The target is the XisI protein from an unclassified Limnothrix: MAGDVNFRQAIQTVFQRYVGLARTDRGVELIAVCDGETGNYLLMNVGWSGRDRIHSVVVHLRAIGEQIRVEWNGTDTLIDDLIELGLREEDFVPASARSPLSAIAG

The starting binder is a nanobody, numbered sequentially along its chain: QVQLQESGGGLVQAGGSLRLSCTTSGLTFSGATLSWFRQAPGEEREFVGAIKGSGGSTDYADSVKGRFTISRDNAKNTFYLQMNSLKTEDTAVYYCAALVLGTGYDPDKYDYWGQGTQVTVSS

Co-folded model of the target and the binder:
């Protein structure tokens, strides 16, 4: 078991840290949507900036088999923070339409 | 509230070394990109280098690669810019700055800034 890392636990830990860092005093909140059954993990900005609707994905990760597909990463820190918790660079794959990862995890 | 404070600036001869410090408060390193910028008189603020997140990966401007090193001390809430082989063109006000939950090195996007410390490299 020495090299096995629970992707869900690592992702949830980093997401909780990020939610705790986010400013909530400006009408926009950062919410974590973590669905271990489908393997989808999102951080989203939701709210209002003045009259402007804010509804955007900051991070979207998909745990597929033994890999994490990075569907969207709006930070410079996410991958490094996950690696600090024991993930490896090779655990991450880009959001390429040519990848057959969903068929493998299937 | 987040505060950043630089120290360690001064006058140094070309070829010399200097270490800048940035003490942080109200900020954790997870989710933060901590960076050094510099600005010479009459010029725009220029990215120097960064240390990112809990993992601490670094990135540097081409003009300083191999000469400057960023490190940090989590226990002291401080990160550093070690400047070696200094050149007269390194003369500038140096700023530390933090970007929280973002990407890139556009100074207009950085959330928190120190007051700046002068570095002067004489020939």
């Amino acid at each position: 078991m020495a090299g096995d890392v629970n992707f869900r636990q690592a992702i949830q830990t980093v997401f909780q840290r990020y939610v705790g860092l986010a400013r909530t005093d400006r009408g926009v909140e950062l919410i974590a949507v973590c669905d271990g059954e489908t393997g989808n993990y999102l951080l989203m900005n939701v709210g209002w900036s003045g009259r402007d609707r804010i509804h955007s994905v900051v991070v979207h990760l998909r745990a597929i088999g033994e890999q994490i597909r990075v569907e969207w990463n709006g930070t410079d820190t996410l991958i490094d923070d996950l690696i600090e918790l024991g993930l490896r660079e090779e655990d991450f794959v880009p959001a390429s339409a040519r990848s057959p990862l969903s068929a493998i995890a299937g | 509230q987040v505060q950043l404070q630089e120290s360690g600036g001064g006058l140094v001869q070309a070829g010399g070394s200097l270490r800048l410090s940035c003490t942080t408060s109200g900020l954790t390193f997870s989710g933060a990109t901590l960076s050094w910028f510099r600005q010479a008189p009459g010029e725009e603020r220029e990215f120097v280098g960064a240390i990112k997140g809990s993992g601490g990966s670094t990135d540097y401007a081409d003009s300083v690669k191999g000469r400057f090193t960023i490190s940090r001390d989590n226990a002291k809430n401080t990160f550093y810019l070690q400047m070696n082989s200094l050149k007269t063109e390194d003369t500038a006000v140096y700023y530390c700055a933090a970007l929280v939950l973002g990407t890139g090195y556009d100074p207009d996007k950085y959330d928190y800034w120190g007051q700046g410390t002068q570095v002067t490299v004489s020939s």

Every structure and binding outcome here is a computed prediction, not a measurement.

## Trial 1: A32V+Y112W

The binder's A32, in CDR1, grazes target T77, and its Y112, in CDR3, grazes target R23. Does A32V+Y112W help or hurt?

It helps predicted binding, and this variant becomes the incumbent, the best design so far and the base for further substitutions. V32 rests against target L21, while W112 makes no lasting contact. The hydrophobic pairing of valine and leucine may explain the gain, though neither substitution is tested alone.

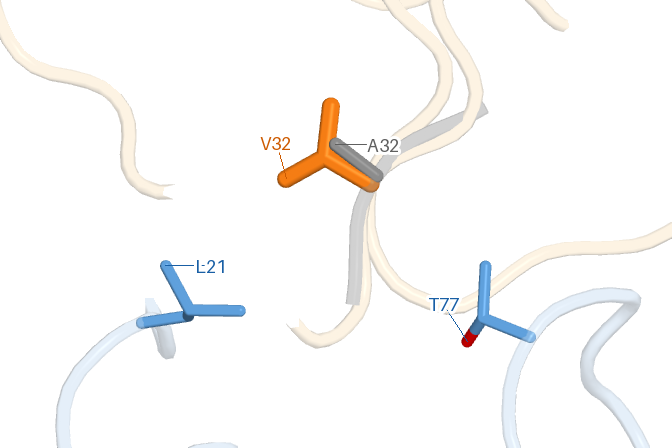
A32V beside target L21 and T77, with the old side chain in gray, the new one in orange and target residues in blue. Dashes in these pictures mark polar contacts in a single prediction; some don't hold up in repeat predictions, and the text doesn't count them.

## Trial 2: S54A+G102D+G104A

In CDR2, S54 lies against target E84 and has a backbone hydrogen bond to target D81. In CDR3, G102 and G104 both hydrogen-bond to target D76 through their backbones. True or false: S54A+G102D+G104A strengthens binding.

False; predicted binding gets far weaker, and the binder cannot be placed reliably. Replacing the glycines may distort the loop, and D102 could repel target D76, but the effects cannot be separated.

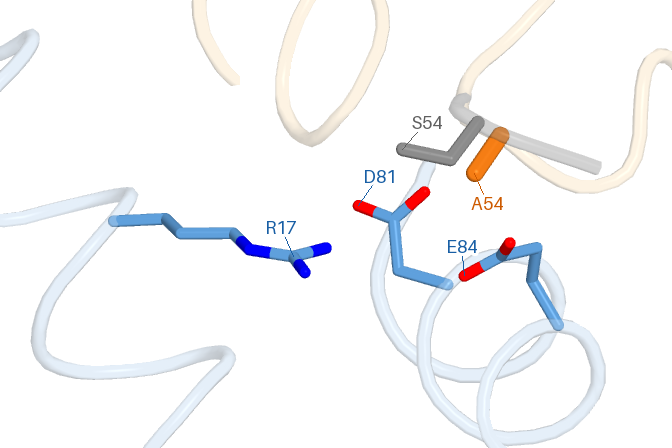
S54A with target R17, D81 and E84.

## Trial 3: G31N

The backbone of G31, in CDR1, hydrogen-bonds to target D81. Is G31N better, worse or the same as the incumbent?

Far worse, according to the prediction, and no dependable binding position emerges. Glycine fits tight spaces and allows unusual backbone angles, and this site probably needs one of those properties.

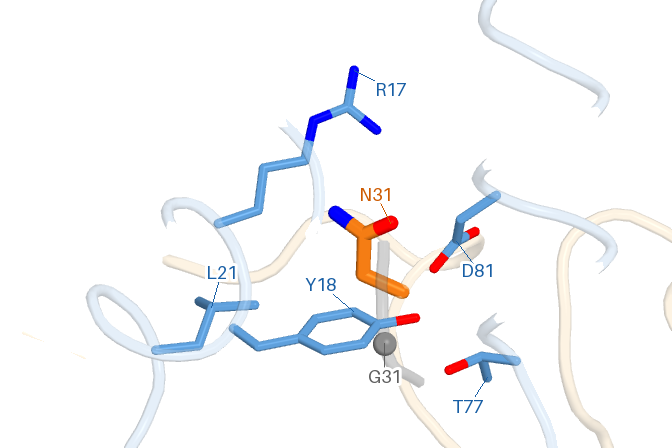
G31N among target R17, Y18, L21, T77 and D81.

## Trial 4: S54Y

Binder S54 touches target E84 while its backbone bonds to target D81. Were the binder to carry S54Y, how would it fare against the incumbent?

Likely worse. Tyrosine keeps both interactions, so the contacts do not explain the decline. Its ring may simply be harder to accommodate beside the target's helix.

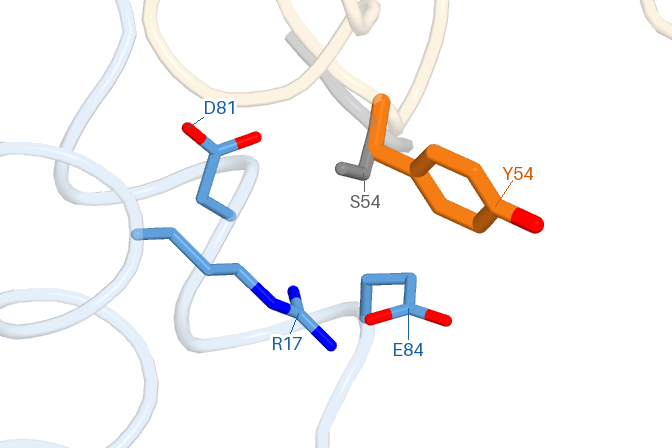
S54Y alongside target R17, D81 and E84.

## Trial 5: G53N

G53, in CDR2, only brushes target T77 and D81. Is G53N likely to strengthen binding?

No, it probably weakens it a great deal. N53 gains a hydrogen bond to target D81, but its neighbour S54 loses both its backbone bond to that residue and its contact with target E84. Making room for a side chain seems to shift the loop, costing more than the new bond returns.

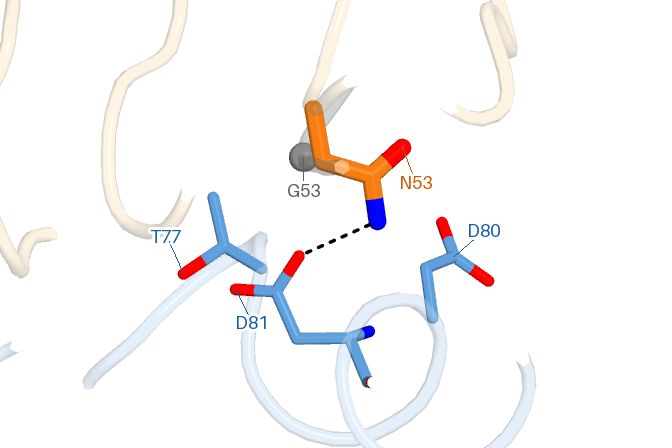
G53N with target T77, D80 and D81.

## Trial 6: G53Y+L101G

Binder G53 sits at the edge of contact with target T77 and D81, while L101, in CDR3, nestles against target Y18 and T75. Does G53Y+L101G help or hurt?

It hurts predicted binding badly, leaving no trustworthy model of the complex. Tyrosine may crowd CDR2, and glycine removes a hydrophobic side chain from CDR3. Either could be responsible.

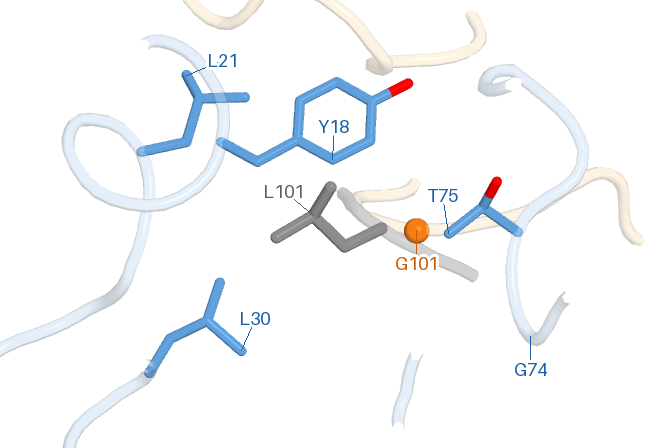
L101G, overlaid on the earlier design's pose, with target Y18, L21, L30, G74 and T75.

## Trial 7: L101W

Here binder L101, which contacts target Y18 and T75, changes alone. True or false: L101W strengthens binding.

False; modelled binding is much weaker. Tryptophan still meets target Y18 and now reaches target A22 and L30, but it gives up target T75. The site appears to suit the shape of leucine better than a broad, rigid ring, so reaching new residues need not mean a better fit.

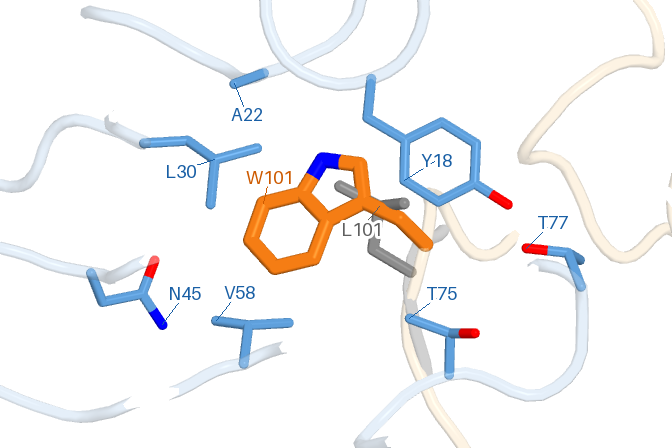
L101W among target residues including Y18, A22, L30 and T75.

## Trial 8: S30M

S30, in CDR1, forms a hydrogen bond with target D81. Is S30M better, worse or the same as the incumbent?

Better in the prediction, so S30M joins A32V+Y112W in the incumbent. Methionine trades the hydrogen bond for packing against target V14, R17, Y18 and D81. Its long, flexible side chain probably buries enough helical surface to outweigh a bond that water can also supply.

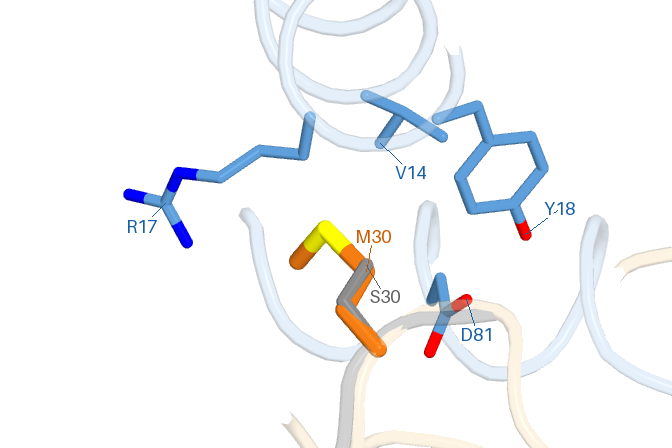
S30M with target V14, R17, Y18 and D81.

## Trial 9: G104R

Binder G104 uses its backbone to hydrogen-bond to target D76. How would a binder carrying G104R fare against the incumbent?

Likely far worse, and where it would sit becomes uncertain. Arginine looks like a natural partner for aspartate, but the existing bond comes from the main chain. A bulky side chain probably prevents the loop from making the same close approach.

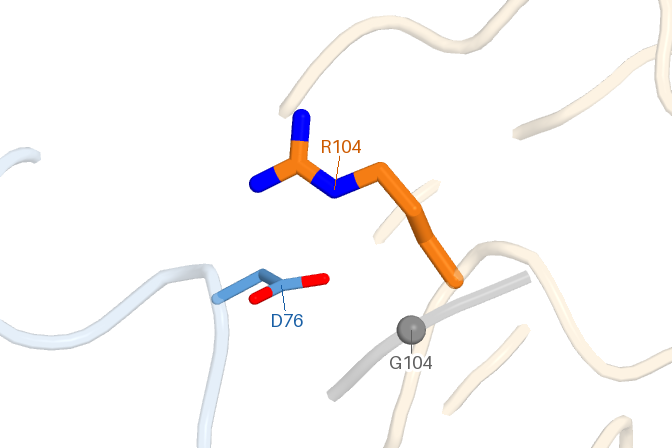
G104R, placed on the earlier design's pose, with target D76.

## Trial 10: T103S

T103, in CDR3, lies along target G74 and T75 and hydrogen-bonds to target D76. Is T103S likely to strengthen binding?

No, it is probably neutral, and the incumbent keeps threonine. Serine retains only the packing against target T75, which suggests that threonine's methyl group and the lost hydrogen bond add little overall.

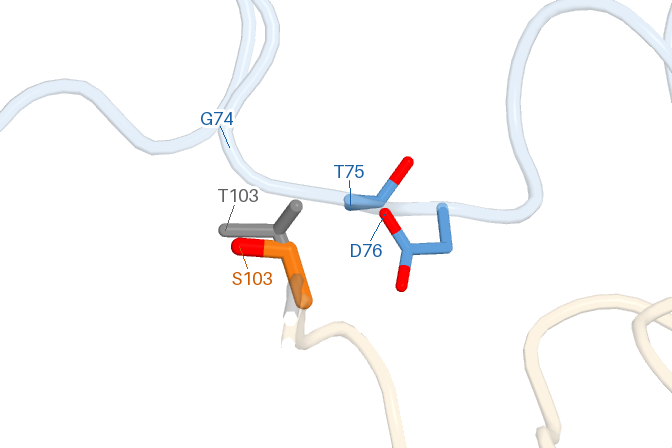
T103S beside target G74, T75 and D76.

## Trial 11: T28M+T33G

In CDR1, T28 skims target L21, and T33 makes only slight contact with target D76 and T77. Does T28M+T33G help or hurt?

It is predicted to hurt severely, and the complex is too uncertain for its contacts to be read. Glycine at binder position 33 might loosen the loop, though the methionine could also be at fault.

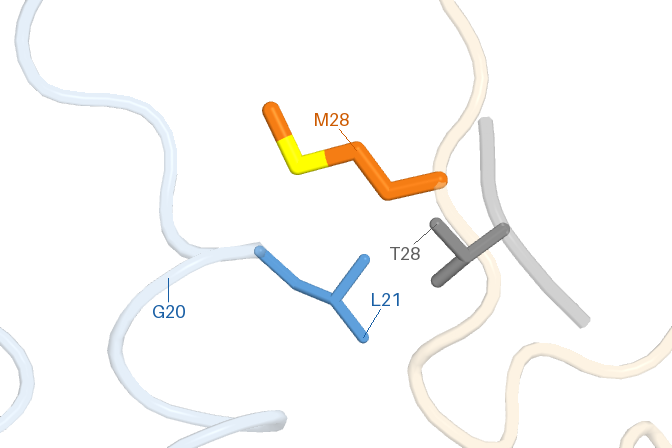
T28M, superimposed on the earlier design's pose, with target G20 and L21.

## Trial 12: G31T+G102K+Y105I

Binder G31 bonds through its backbone to target D81. Binder G102 pairs backbone to backbone with target D76, which CDR3's Y105 just brushes. True or false: G31T+G102K+Y105I strengthens binding.

False; computed binding falls sharply, with no reliable arrangement on the target. As with G31N, losing a glycine may disturb a backbone bond, but no single substitution can be blamed.

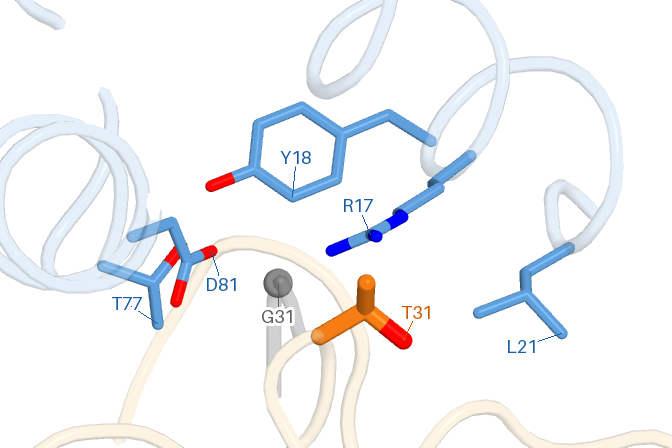
G31T with target R17, Y18, L21, T77 and D81.

## Trial 13: T33R+T103D

Binder T33 lightly touches target D76 and T77, while binder T103 contacts target G74 and T75 and bonds to D76. Is T33R+T103D better, worse or the same as the incumbent?

Much worse, as modelled. R33 forms a salt bridge with target D76, but D103 presses its negative charge against that same aspartate, and binder V32 loses contact with target L21. Repulsion and a shifted CDR1 plausibly outweigh the salt bridge.

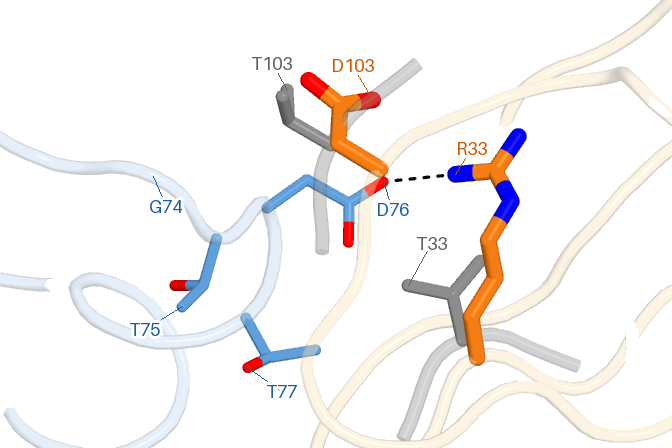
T33R+T103D with target G74, T75, D76 and T77.

## Trial 14: G55R+G104S+Y105K

G55, in CDR2, grazes target D80, D81 and E84. Binder G104 has a backbone bond to target D76, which binder Y105 skims. Were the binder to carry G55R+G104S+Y105K, how would it fare?

Likely far worse than the incumbent. R55 packs against target D80 and forms a salt bridge with it, and binder D111 gains packing and a backbone bond with target R23. However, S104 and K105 hold no stable contact. Binder G102 and S57 lose their bonds to target D76 and D80 respectively, and binder M30 leaves target Y18. Such scattered changes suggest that the whole binder shifts.

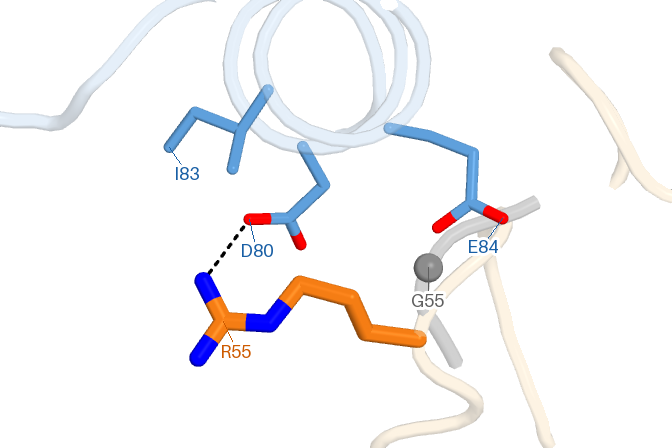
G55R beside target D80, I83 and E84.

## Trial 15: G53L+G104S

Binder G53 has only glancing contact with target T77 and D81, and the backbone of binder G104 bonds to target D76. Is G53L+G104S likely to strengthen binding?

No, it probably weakens it greatly, and no credible docking position is found. Both positions have already responded poorly to single substitutions, so lack of room at either could explain this.

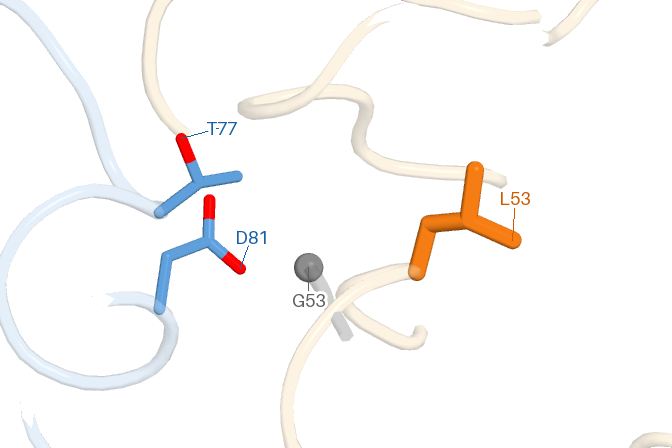
G53L, overlaid on the earlier design's pose, with target T77 and D81.

## Trial 16: F29Y+T33I+T103S

In CDR1, F29 has no consistent target contact and T33 just reaches target D76 and T77. Binder T103 rests on target G74 and T75 and bonds to D76. Does F29Y+T33I+T103S help or hurt?

It helps predicted binding, and all three substitutions enter the incumbent. Y29 now meets target E84, I33 fits against target D76 and T77, and S103 lies against target T75 and D76. Since T103S alone is about neutral, the gain probably comes from the added packing of Y29, I33 or both.

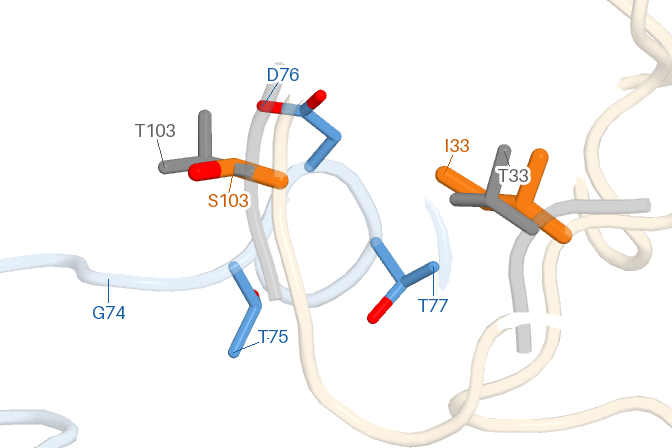
T33I+T103S with target G74, T75, D76 and T77.

## Trial 17: V100P

V100, in CDR3, leans on target L21. True or false: V100P strengthens binding.

False; binding is expected to be far weaker, and the binder's placement becomes unreliable. Proline restricts the backbone and lacks an amide hydrogen, so it may reshape the stretch of CDR3 that runs toward target Y18 and D76.

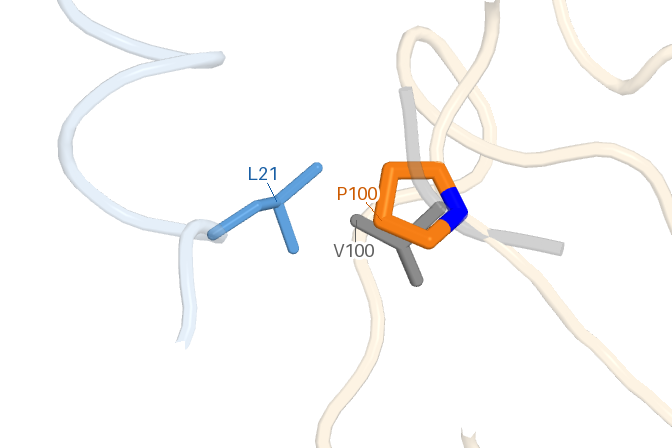
V100P, placed on the earlier design's pose, with target L21.

## What this target wants

The best design is the incumbent from trial 16, carrying F29Y+S30M+A32V+T33I+T103S+Y112W. It is predicted to bind far better than the starting nanobody, through a confidently modelled interface.

Its sequence is: QVQLQESGGGLVQAGGSLRLSCTTSGLTYMGVILSWFRQAPGEEREFVGAIKGSGGSTDYADSVKGRFTISRDNAKNTFYLQMNSLKTEDTAVYYCAALVLGSGYDPDKYDWWGQGTQVTVSS

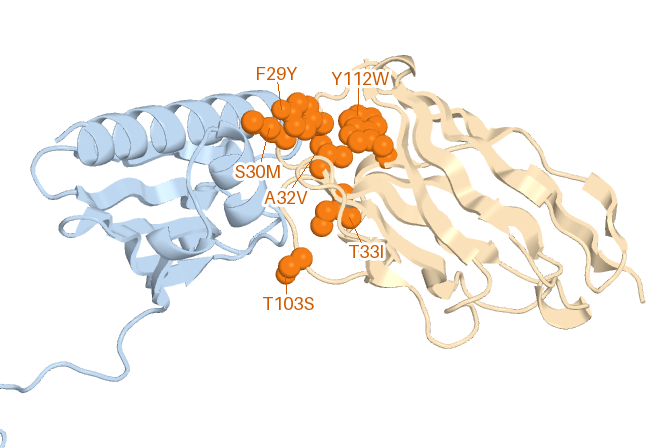
The final complex, with the target in pale blue, the binder in pale orange and side chains that differ from the start as orange spheres.

The predictions favor meeting the target's aspartates with backbone and small residues. Binder G31 and S54 hydrogen-bond to target D81, and binder G102 and G104 to target D76. Single substitutions support keeping G31, G53, S54 and G104, while G102 changes only in combination. Binder K52 adds a salt bridge to target D80 and a bond to the backbone of target D76.

Around those bonds, the predictions favor mostly hydrophobic packing. The clearest case is methionine at binder position 30, which ends up against target R17, D81, E84 and L85. Binder V32 and V100 cover target L21, and binder L101 fits target Y18. Binder Y29 and I33 add packing, as does W112 against target R23 in the final model, though their individual contributions are unknown. Binder position 103 accepts serine or threonine.

The predictions argue against bulk at the binder's interface glycines, tryptophan at 101, proline at 100 and, less directly, a negative charge beside target D76. They also disfavor gaining a hydrogen bond or salt bridge at the cost of the backbone bonds and packing already in place.